The binder covers a mixed surface on the target, an AP2 domain-containing protein from the Bacillus cereus group. One side is a set of β-strands, the other a helix packed beside them, and between them lies a greasy groove edged with charge. AP2 domains are best known as DNA-binding modules.

Target sequence: MNASKIKTEVTSKYKGVYFNKRNGKFSAYIQKNRRRLFLGNYEKEEDAAYYYNEREKELHGEFAVLNVLPEDYEPTVPFAPNMIIEQYSKYRGVTYSKRDKRYIAAIHNKGKRFHIGSFMTDRIAAEMYNVAAIEIHKENAILNVFYD

The starting binder is an 82-residue minibinder.

Starting sequence: MSKEKDLYINLGKGGIKVKLTKSELKIEKEGKEPYKVNLAKLKKMDEKEMEKVIDKFAGDNENQRFGLKIILKYLIMVVKAQ

Co-folded model of the target and the binder:
Amino acid sequence: MNASKIKTEVTSKYKGVYFNKRNGKFSAYIQKNRRRLFLGNYEKEEDAAYYYNEREKELHGEFAVLNVLPEDYEPTVPFAPNMIIEQYSKYRGVTYSKRDKRYIAAIHNKGKRFHIGSFMTDRIAAEMYNVAAIEIHKENAILNVFYD
Amino acid sequence: MSKEKDLYINLGKGGIKVKLTKSELKIEKEGKEPYKVNLAKLKKMDEKEMEKVIDKFAGDNENQRFGLKIILKYLIMVVKAQ
Repeated sequence: MNASKIKTEVTSKYKGVYFNKRNGKFSAYIQKNRRRLFLGNYEKEEDAAYYYNEREKELHGEFAVLNVLPEDYEPTVPFAPNMIIEQYSKYRGVTYSKRDKRYIAAIHNKGKRFHIGSFMTDRIAAEMYNVAAIEIHKENAILNVFYD
Repeated sequence: MSKEKDLYINLGKGGIKVKLTKSELKIEKEGKEPYKVNLAKLKKMDEKEMEKVIDKFAGDNENQRFGLKIILKYLIMVVKAQ
């Protein structure tokens, strides 16, 4: 007996929330700079949306676009602490190494990833990325922007 | 830059370490003599001297050559802006 597959592309009404047919729960994900970060599985759709909002605020500050939840909504379960992505950085080409406690700058060129180095701050790593981008792409470089 | 923080940079797996202080640039790698210049000489570093440094520490390693080139260009820019 072959049951027809349930389509899993039906998303929640909430940004970053998806139904996970394997466990029957709602998965939360967030994207920044072409990274998709897993934020956990939740029984309740609104809990997934709540934790998406919290992470969105952390990542984008005043530019965050949040799901609309009831005023003072409180989640019914705690956040899964091991799902916080600490290797994430707000800059293009920059990731964080928790093991080394340093920010890594890298750039792609002709399908290959070139490691530039590791740095104490994400700002310096982002500046290094910009130098590399200009070296490779010249006037077509896409750069990190700083508001000082 | 308004602060004279030391910059401490590691280049991947090759063991090349770059440090910029208020007084000097230092580049070191296990088994190699350190390269050290004061900031005045760093400001005047041309591409020929840059290539000599890259050859010494990175050799034929494409990734290390690129990384060290980018780092040196950045540090020269930083020092010249002061």

On the target, I107 and F114 from the strands and A132 and I136 from the helix line the groove. K112 supplies positive charge on the strand side, while E127 and E135 supply negative charge on the helix. The strand edge around H115 to F119 also offers backbone groups for hydrogen bonding.

The binder meets this surface with its third helix and an N-terminal loop. On the helix, F66 fills the groove, I70 and I71 add greasy contacts, K69 and K73 form salt bridges with E135, and Y74 hydrogen-bonds to E127. In the loop, I9 packs against F119, and N10 pairs backbone to backbone with S118.

Everything below, structures and effects alike, is what a structure prediction model expects, and real binding may differ. Each design is compared with the parent, the best design so far, and replaces it only if it is predicted to be better.

## N10→S and G12→Y

Both mutations sit in the binder's N-terminal loop. N10 makes a backbone-to-backbone hydrogen bond with the target's S118, and G12, with no side chain, only brushes H115. The pair is predicted to be neutral, so the parent stays as it was.

S10 keeps the bond to S118, as it can, since the side chain is not involved. Y12 packs on H115 and adds a hydrogen bond from its own backbone to that residue. The extra contact brings no predicted gain, and the contacts don't explain why.

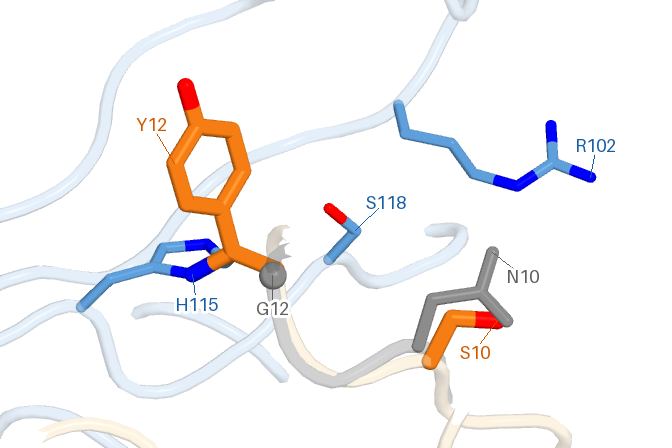
Close-up of N10→S and G12→Y, with target residues R102, H115 and S118; the old side chains are gray, the new ones orange and the target's residues blue. These views use one predicted model apiece and draw its polar contacts as dashes; the text follows the consensus of the predictions, so the two can differ.

## N63→F and G67→M

These mutations place two larger, greasy side chains on helix 3, facing the target's strands. In the parent, N63 lightly touches R113, F114 and H115, and G67 sits close to H115 and I116. The calculation strongly disfavors the design, and the parent is kept.

The model no longer settles on a reliable placement for the binder, so there are no new contacts to interpret. One plausible reason is bulk: two large side chains may not fit where a glycine and an asparagine lay close to the strands. The two effects can't be separated.

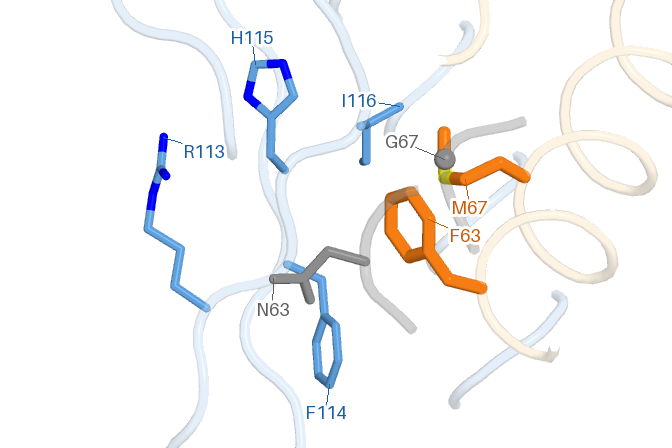
Close-up of N63→F and G67→M, with target residues R113, F114, H115 and I116.

## I9→S and G67→A

One mutation is in the loop and the other on helix 3. I9 packs its greasy side chain on the target's F119, while G67 lies close to H115 and I116 with little to offer them. This design comes out far ahead in the prediction and becomes the new parent, carrying S9 and A67.

S9 now only grazes S118 and F119, and N10 loses its backbone bond to S118. On the helix, A67 packs on I116, and nearby N63 gains packing on H115 and a side-chain hydrogen bond to that residue's backbone. The helix contacts probably outweigh the loop losses, with alanine adding a small greasy surface without much bulk. Still, the mutations came together, so neither can claim the gain.

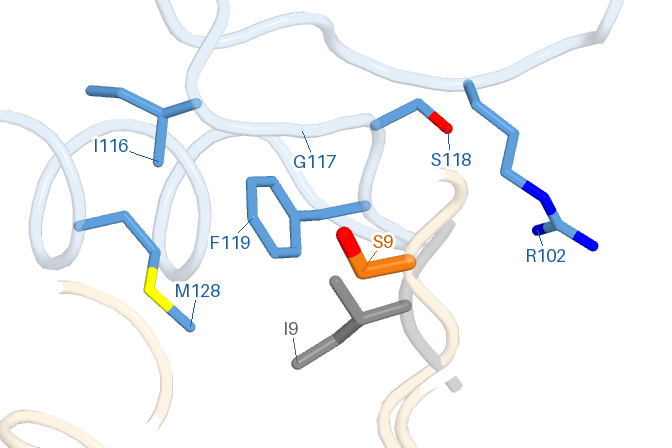
Close-up of I9→S, with target residues R102, I116, G117, S118, F119 and M128.

## F66→N and M77→I

F66, in the middle of helix 3, packs on I107, F114, A132 and I136, the greasy groove between the target's strands and helix. M77, further along the same helix, makes slight contact with V131. By the model, this design is much less likely to bind, and both mutations are dropped.

No dependable placement emerges, so N66 can't be assigned contacts. The likelier culprit is the loss of the aromatic ring, since asparagine is smaller and polar and suits a greasy groove poorly. The part played by I77 remains unknown.

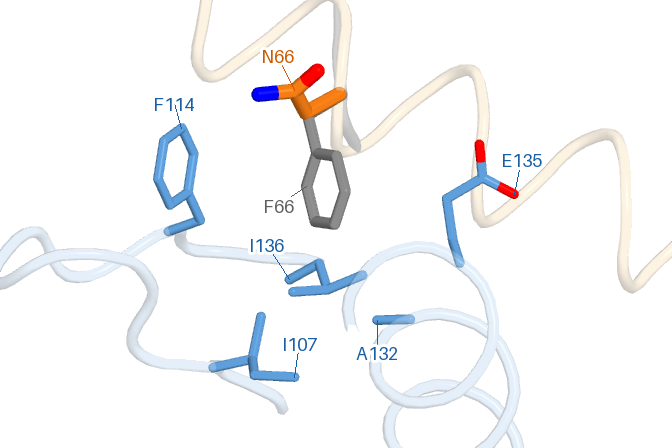
Close-up of F66→N, laid onto the earlier design's pose, with target residues I107, F114, A132, E135 and I136.

## L7→H and K69→E

L7, in the loop, lightly touches the target's I124. K69, on helix 3, forms a salt bridge with E135 on the target's helix. Together the mutations are predicted to be deleterious, and the parent is unchanged.

H7 shifts to slight contact with R102 and M120. E69 now sits near E135, negative beside negative, and that repulsion in place of an attraction is a probable reason for the result, though H7 may contribute.

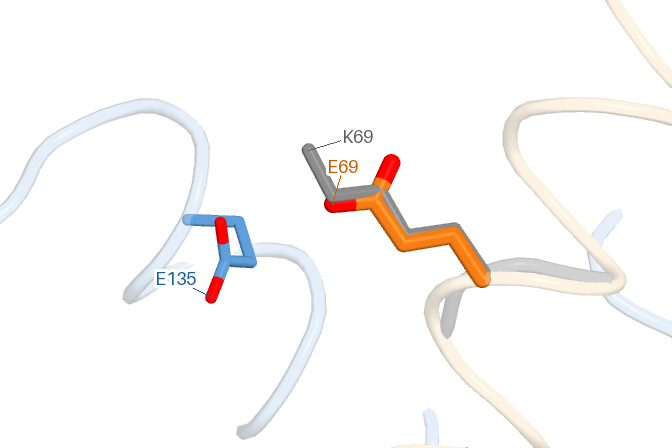
Close-up of K69→E, with target residue E135.

## L11→I and G12→F

These neighboring loop residues have no steady contact with the target in the parent. L11→I only moves a branch within a greasy side chain, whereas G12→F introduces a large aromatic ring. The design comes out behind in the prediction and is set aside.

I11 still finds no steady partner, and F12 barely reaches I116. A bulky greasy ring that gains so little contact may be a poor trade for a glycine, but the contacts don't settle the matter.

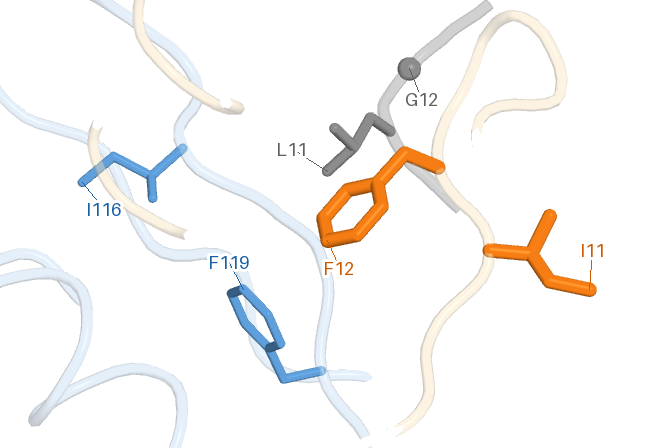
Close-up of L11→I and G12→F, with the old binder laid onto the new pose and target residues I116 and F119.

## Y8→P and E62→Q

Y8 is a loop residue that just touches F119. E62, on helix 3, does more: it forms a salt bridge with the target's K112 and packs on F114. The calculation disfavors this pair, so neither mutation is carried forward.

P8 actually packs on F119 better than the tyrosine did. Q62, however, loses all steady contact with the target. Glutamine is close to glutamate in size but carries no charge, so the missing salt bridge is a reasonable explanation.

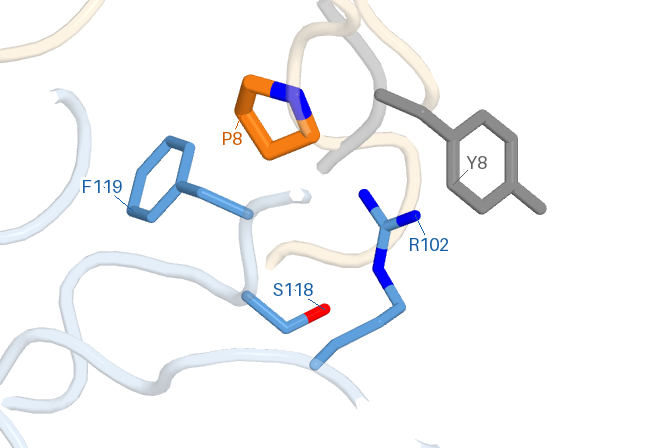
Close-up of Y8→P, with target residues R102, S118 and F119.

## D6→A and E62→M

E62 changes again, this time to a greasy residue, giving up its charge pairing with K112. D6, in the loop, has no steady target contact in the parent. The model places this design far behind, and the parent stands.

Neither A6 nor M62 makes steady contact, and N63 loses both its packing on H115 and its hydrogen bond to that residue's backbone. Removing the negative charge opposite K112 again looks costly, although D6→A is not cleared of blame.

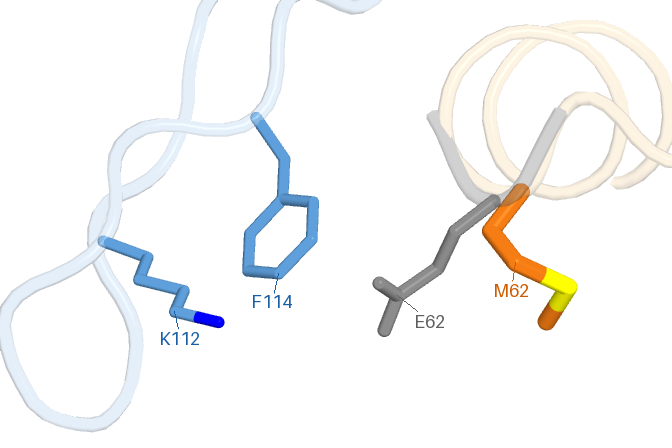
Close-up of E62→M, with target residues K112 and F114.

## Y8→F and F66→Y

These two mutations trade a hydroxyl in opposite directions. Y8, which lightly touches F119, loses one, and F66, buried against I107, F114, A132 and I136, gains one. The result is predicted to be strongly deleterious, and both are discarded.

The binder's placement becomes unreliable, leaving no contacts to compare. A polar hydroxyl on the ring at position 66 may be unwelcome among greasy neighbors, but F8 came along with it, so this remains a suspicion.

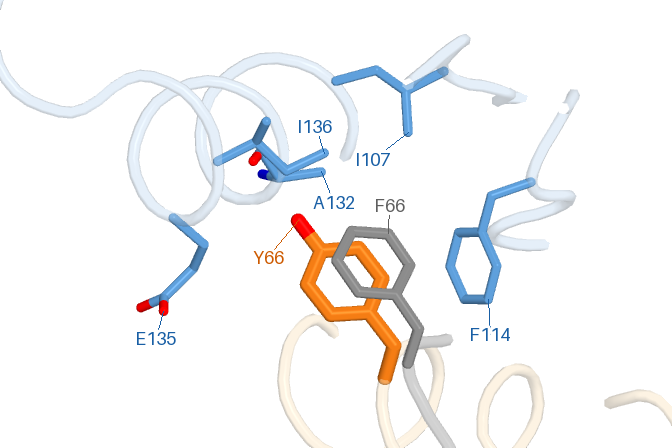
Close-up of F66→Y, with target residues I107, F114, A132, E135 and I136.

## L7→Q and N63→E

L7 has its slight contact with I124. N63 is busier, packing on F114 and H115 while its side chain hydrogen-bonds to the backbone of H115. With both replaced, the design is less likely to bind, by the model, and the parent remains.

Q7 packs on I124 more fully than leucine did. E63 keeps the hydrogen bond to H115 but loses the packing on both F114 and H115. That lost packing is a likely part of the cost, with Q7's share unresolved.

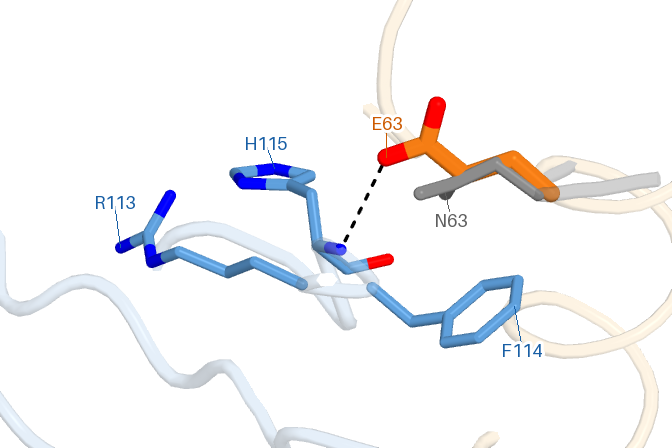
Close-up of N63→E, with target residues R113, F114 and H115.

## E62→R and K69→T

Both mutations remove a salt bridge from helix 3. E62 pairs with K112 on the target's strands, and K69 pairs with E135 on its helix. The design is predicted to be deleterious, and the parent keeps both charges.

R62 sits near K112 with the same charge, and T69 makes no steady contact. N63 also loses its packing on F114 and H115 and its hydrogen bond. Charge mismatch on one side and lost pairing on the other fit the result, but their separate costs are unknown.

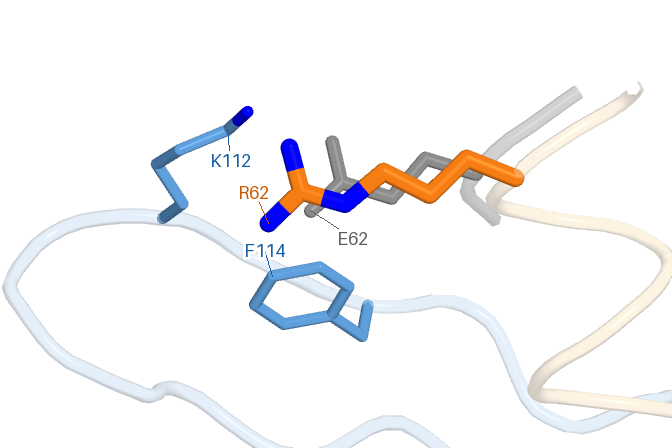
Close-up of E62→R, with target residues K112 and F114.

## L7→E and F66→P

L7 barely meets I124 from the loop, while F66 fills the groove formed by I107, F114, A132 and I136. Replacing both puts the design far behind in the prediction, and the parent is retained.

E7 makes only slight contact with R102 and M120. P66 holds on to F114 alone, and E62 loses its contacts with K112 and F114. Proline is smaller than phenylalanine and tends to disrupt helices, so it is a probable source of the damage.

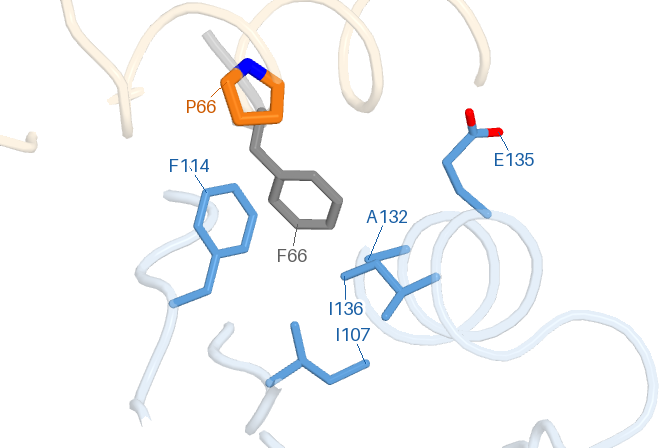
Close-up of F66→P, with target residues I107, F114, A132, E135 and I136.

## E62→P and I70→R

E62 forms the salt bridge with K112. I70, two turns further along helix 3, packs among I116, M128, V131, A132 and E135. This design is heavily disfavored by the calculation, and neither mutation is kept.

No trustworthy placement survives, so the new contacts are unknown. A proline within the helix and a long charged side chain in a largely greasy site are both credible causes, and nothing here separates them.

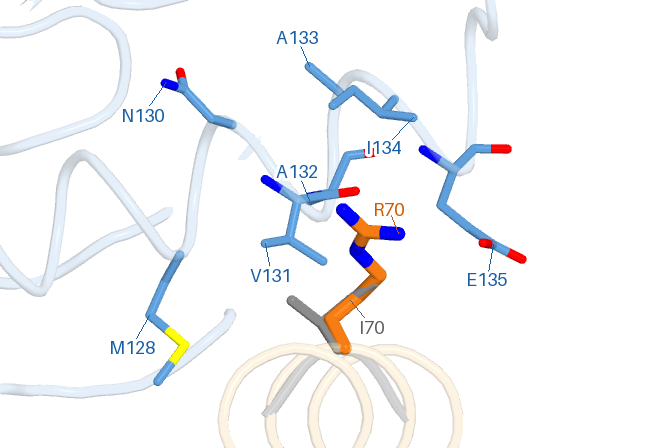
Close-up of I70→R, laid onto the earlier design's pose, with target residues M128, N130, V131, A132, A133, I134 and E135.

## A67→S and Y74→F

A67 packs on I116. Y74, near the end of the interface on helix 3, packs on E127, M128 and V131 and hydrogen-bonds to E127. These are gentle changes, one adding a hydroxyl and the other removing one, yet the design comes out behind in the prediction. A67 and Y74 stay.

S67 keeps its packing and adds a side-chain hydrogen bond to the backbone of I116. F74 gains packing on I124 but can't make the hydrogen bond to E127, and N63 loses its packing on F114. The lost bond to E127 is a plausible reason, though not an isolated one.

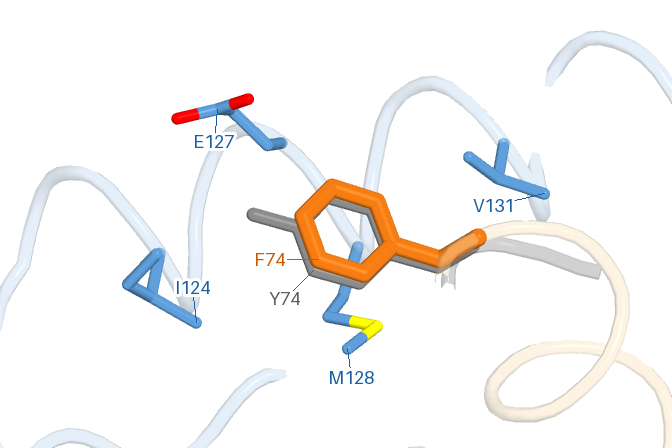
Close-up of Y74→F, with target residues I124, E127, M128 and V131.

## L11→I and K73→R

L11→I returns, now without a change at G12. L11 has no steady contact in the parent, while K73, on helix 3, forms a salt bridge with E135. The pair is predicted to be beneficial, a plain gain, and the new parent carries I11 and R73.

I11 packs on F119, and R73 preserves the salt bridge, as its positive charge allows. The loop also draws closer: K5 packs on M120, D6 makes a backbone hydrogen bond to R102, and L7 pairs backbone to backbone with M120. The added loop contacts probably help, but which mutation brings them about is unclear.

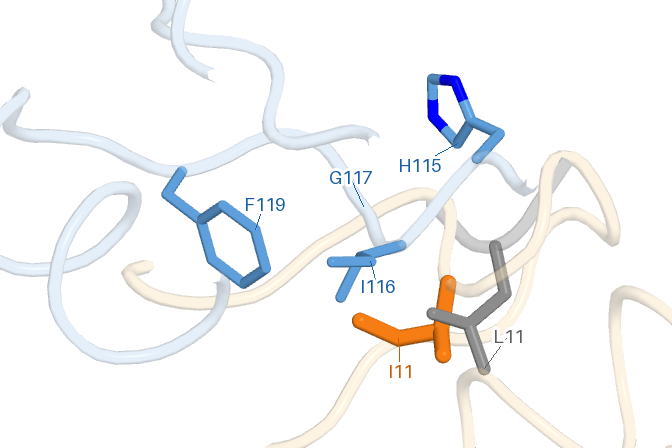
Close-up of L11→I, with target residues H115, I116, G117 and F119.

## E62→R and N63→T

These adjacent helix 3 residues both work against the strands. E62 forms the salt bridge with K112 and packs on F114, and N63 packs on F114 and H115 and hydrogen-bonds to the backbone of H115. With both changed, the design is far less likely to bind, by the model, and the parent survives.

R62 and T63 make no steady contact, and the loop loses K5 and L7 packing on M120 as well as D6's bond to R102. Swapping a negative charge for a positive one opposite K112 is a likely contributor, alongside the loss of N63's contacts.

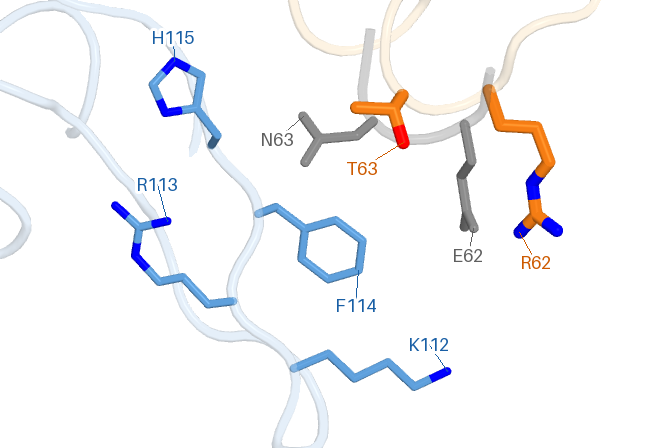
Close-up of E62→R and N63→T, with target residues K112, R113, F114 and H115.

## The best design and what this target wants

The best design overall is the one that introduced I11 and R73. It differs from the start by I9→S, L11→I, G67→A and K73→R, and is predicted to be far better.

Final sequence: MSKEKDLYSNIGKGGIKVKLTKSELKIEKEGKEPYKVNLAKLKKMDEKEMEKVIDKFAGDNENQRFALKIILRYLIMVVKAQ

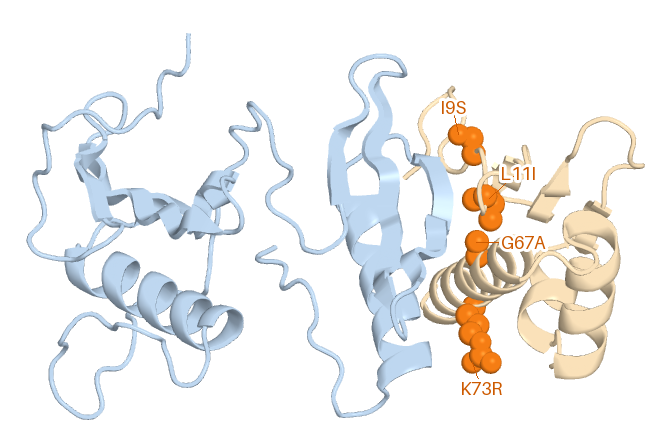
The whole final complex, with the target in pale blue, the binder in pale orange and the side chains that differ from the start as orange spheres.

The predictions favor a helix that sets a greasy center between two charged edges. Position 66 wants phenylalanine in the groove of I107, F114, A132 and I136; designs with asparagine, tyrosine or proline there all fall far behind, though each carried a second mutation. Position 70 appears to want a greasy side chain too, on the evidence of one paired change.

Charge should complement the target. Glutamate at 62 suits K112, and every design that replaces it is disfavored. A positive residue at 69 suits E135, where glutamate and threonine both appear in weaker designs; at 73, arginine keeps the same pairing. Tyrosine at 74 can both pack and hydrogen-bond to E127.

Near the strands, fit seems to matter. Asparagine at 63 combines packing with a hydrogen bond to H115's backbone, and phenylalanine, glutamate and threonine there all accompany losses. Position 67 favors something small: alanine appears in the large gain, methionine in a large loss, and serine in a milder one that may owe more to position 74.

The loop is harder to read. Serine at 9 and isoleucine at 11 belong to the best design, but isoleucine at 11 also appears in a weaker one beside G12→F, so its value may depend on its surroundings. Leucine at 7 is best left alone for now, as histidine, glutamine and glutamate all came in disfavored pairs. At 12, an aromatic ring earned nothing in either test.

Above all, the predictions warn against losing the ring at 66, placing like charges opposite K112 or E135, and crowding the helix where it runs close to the strands.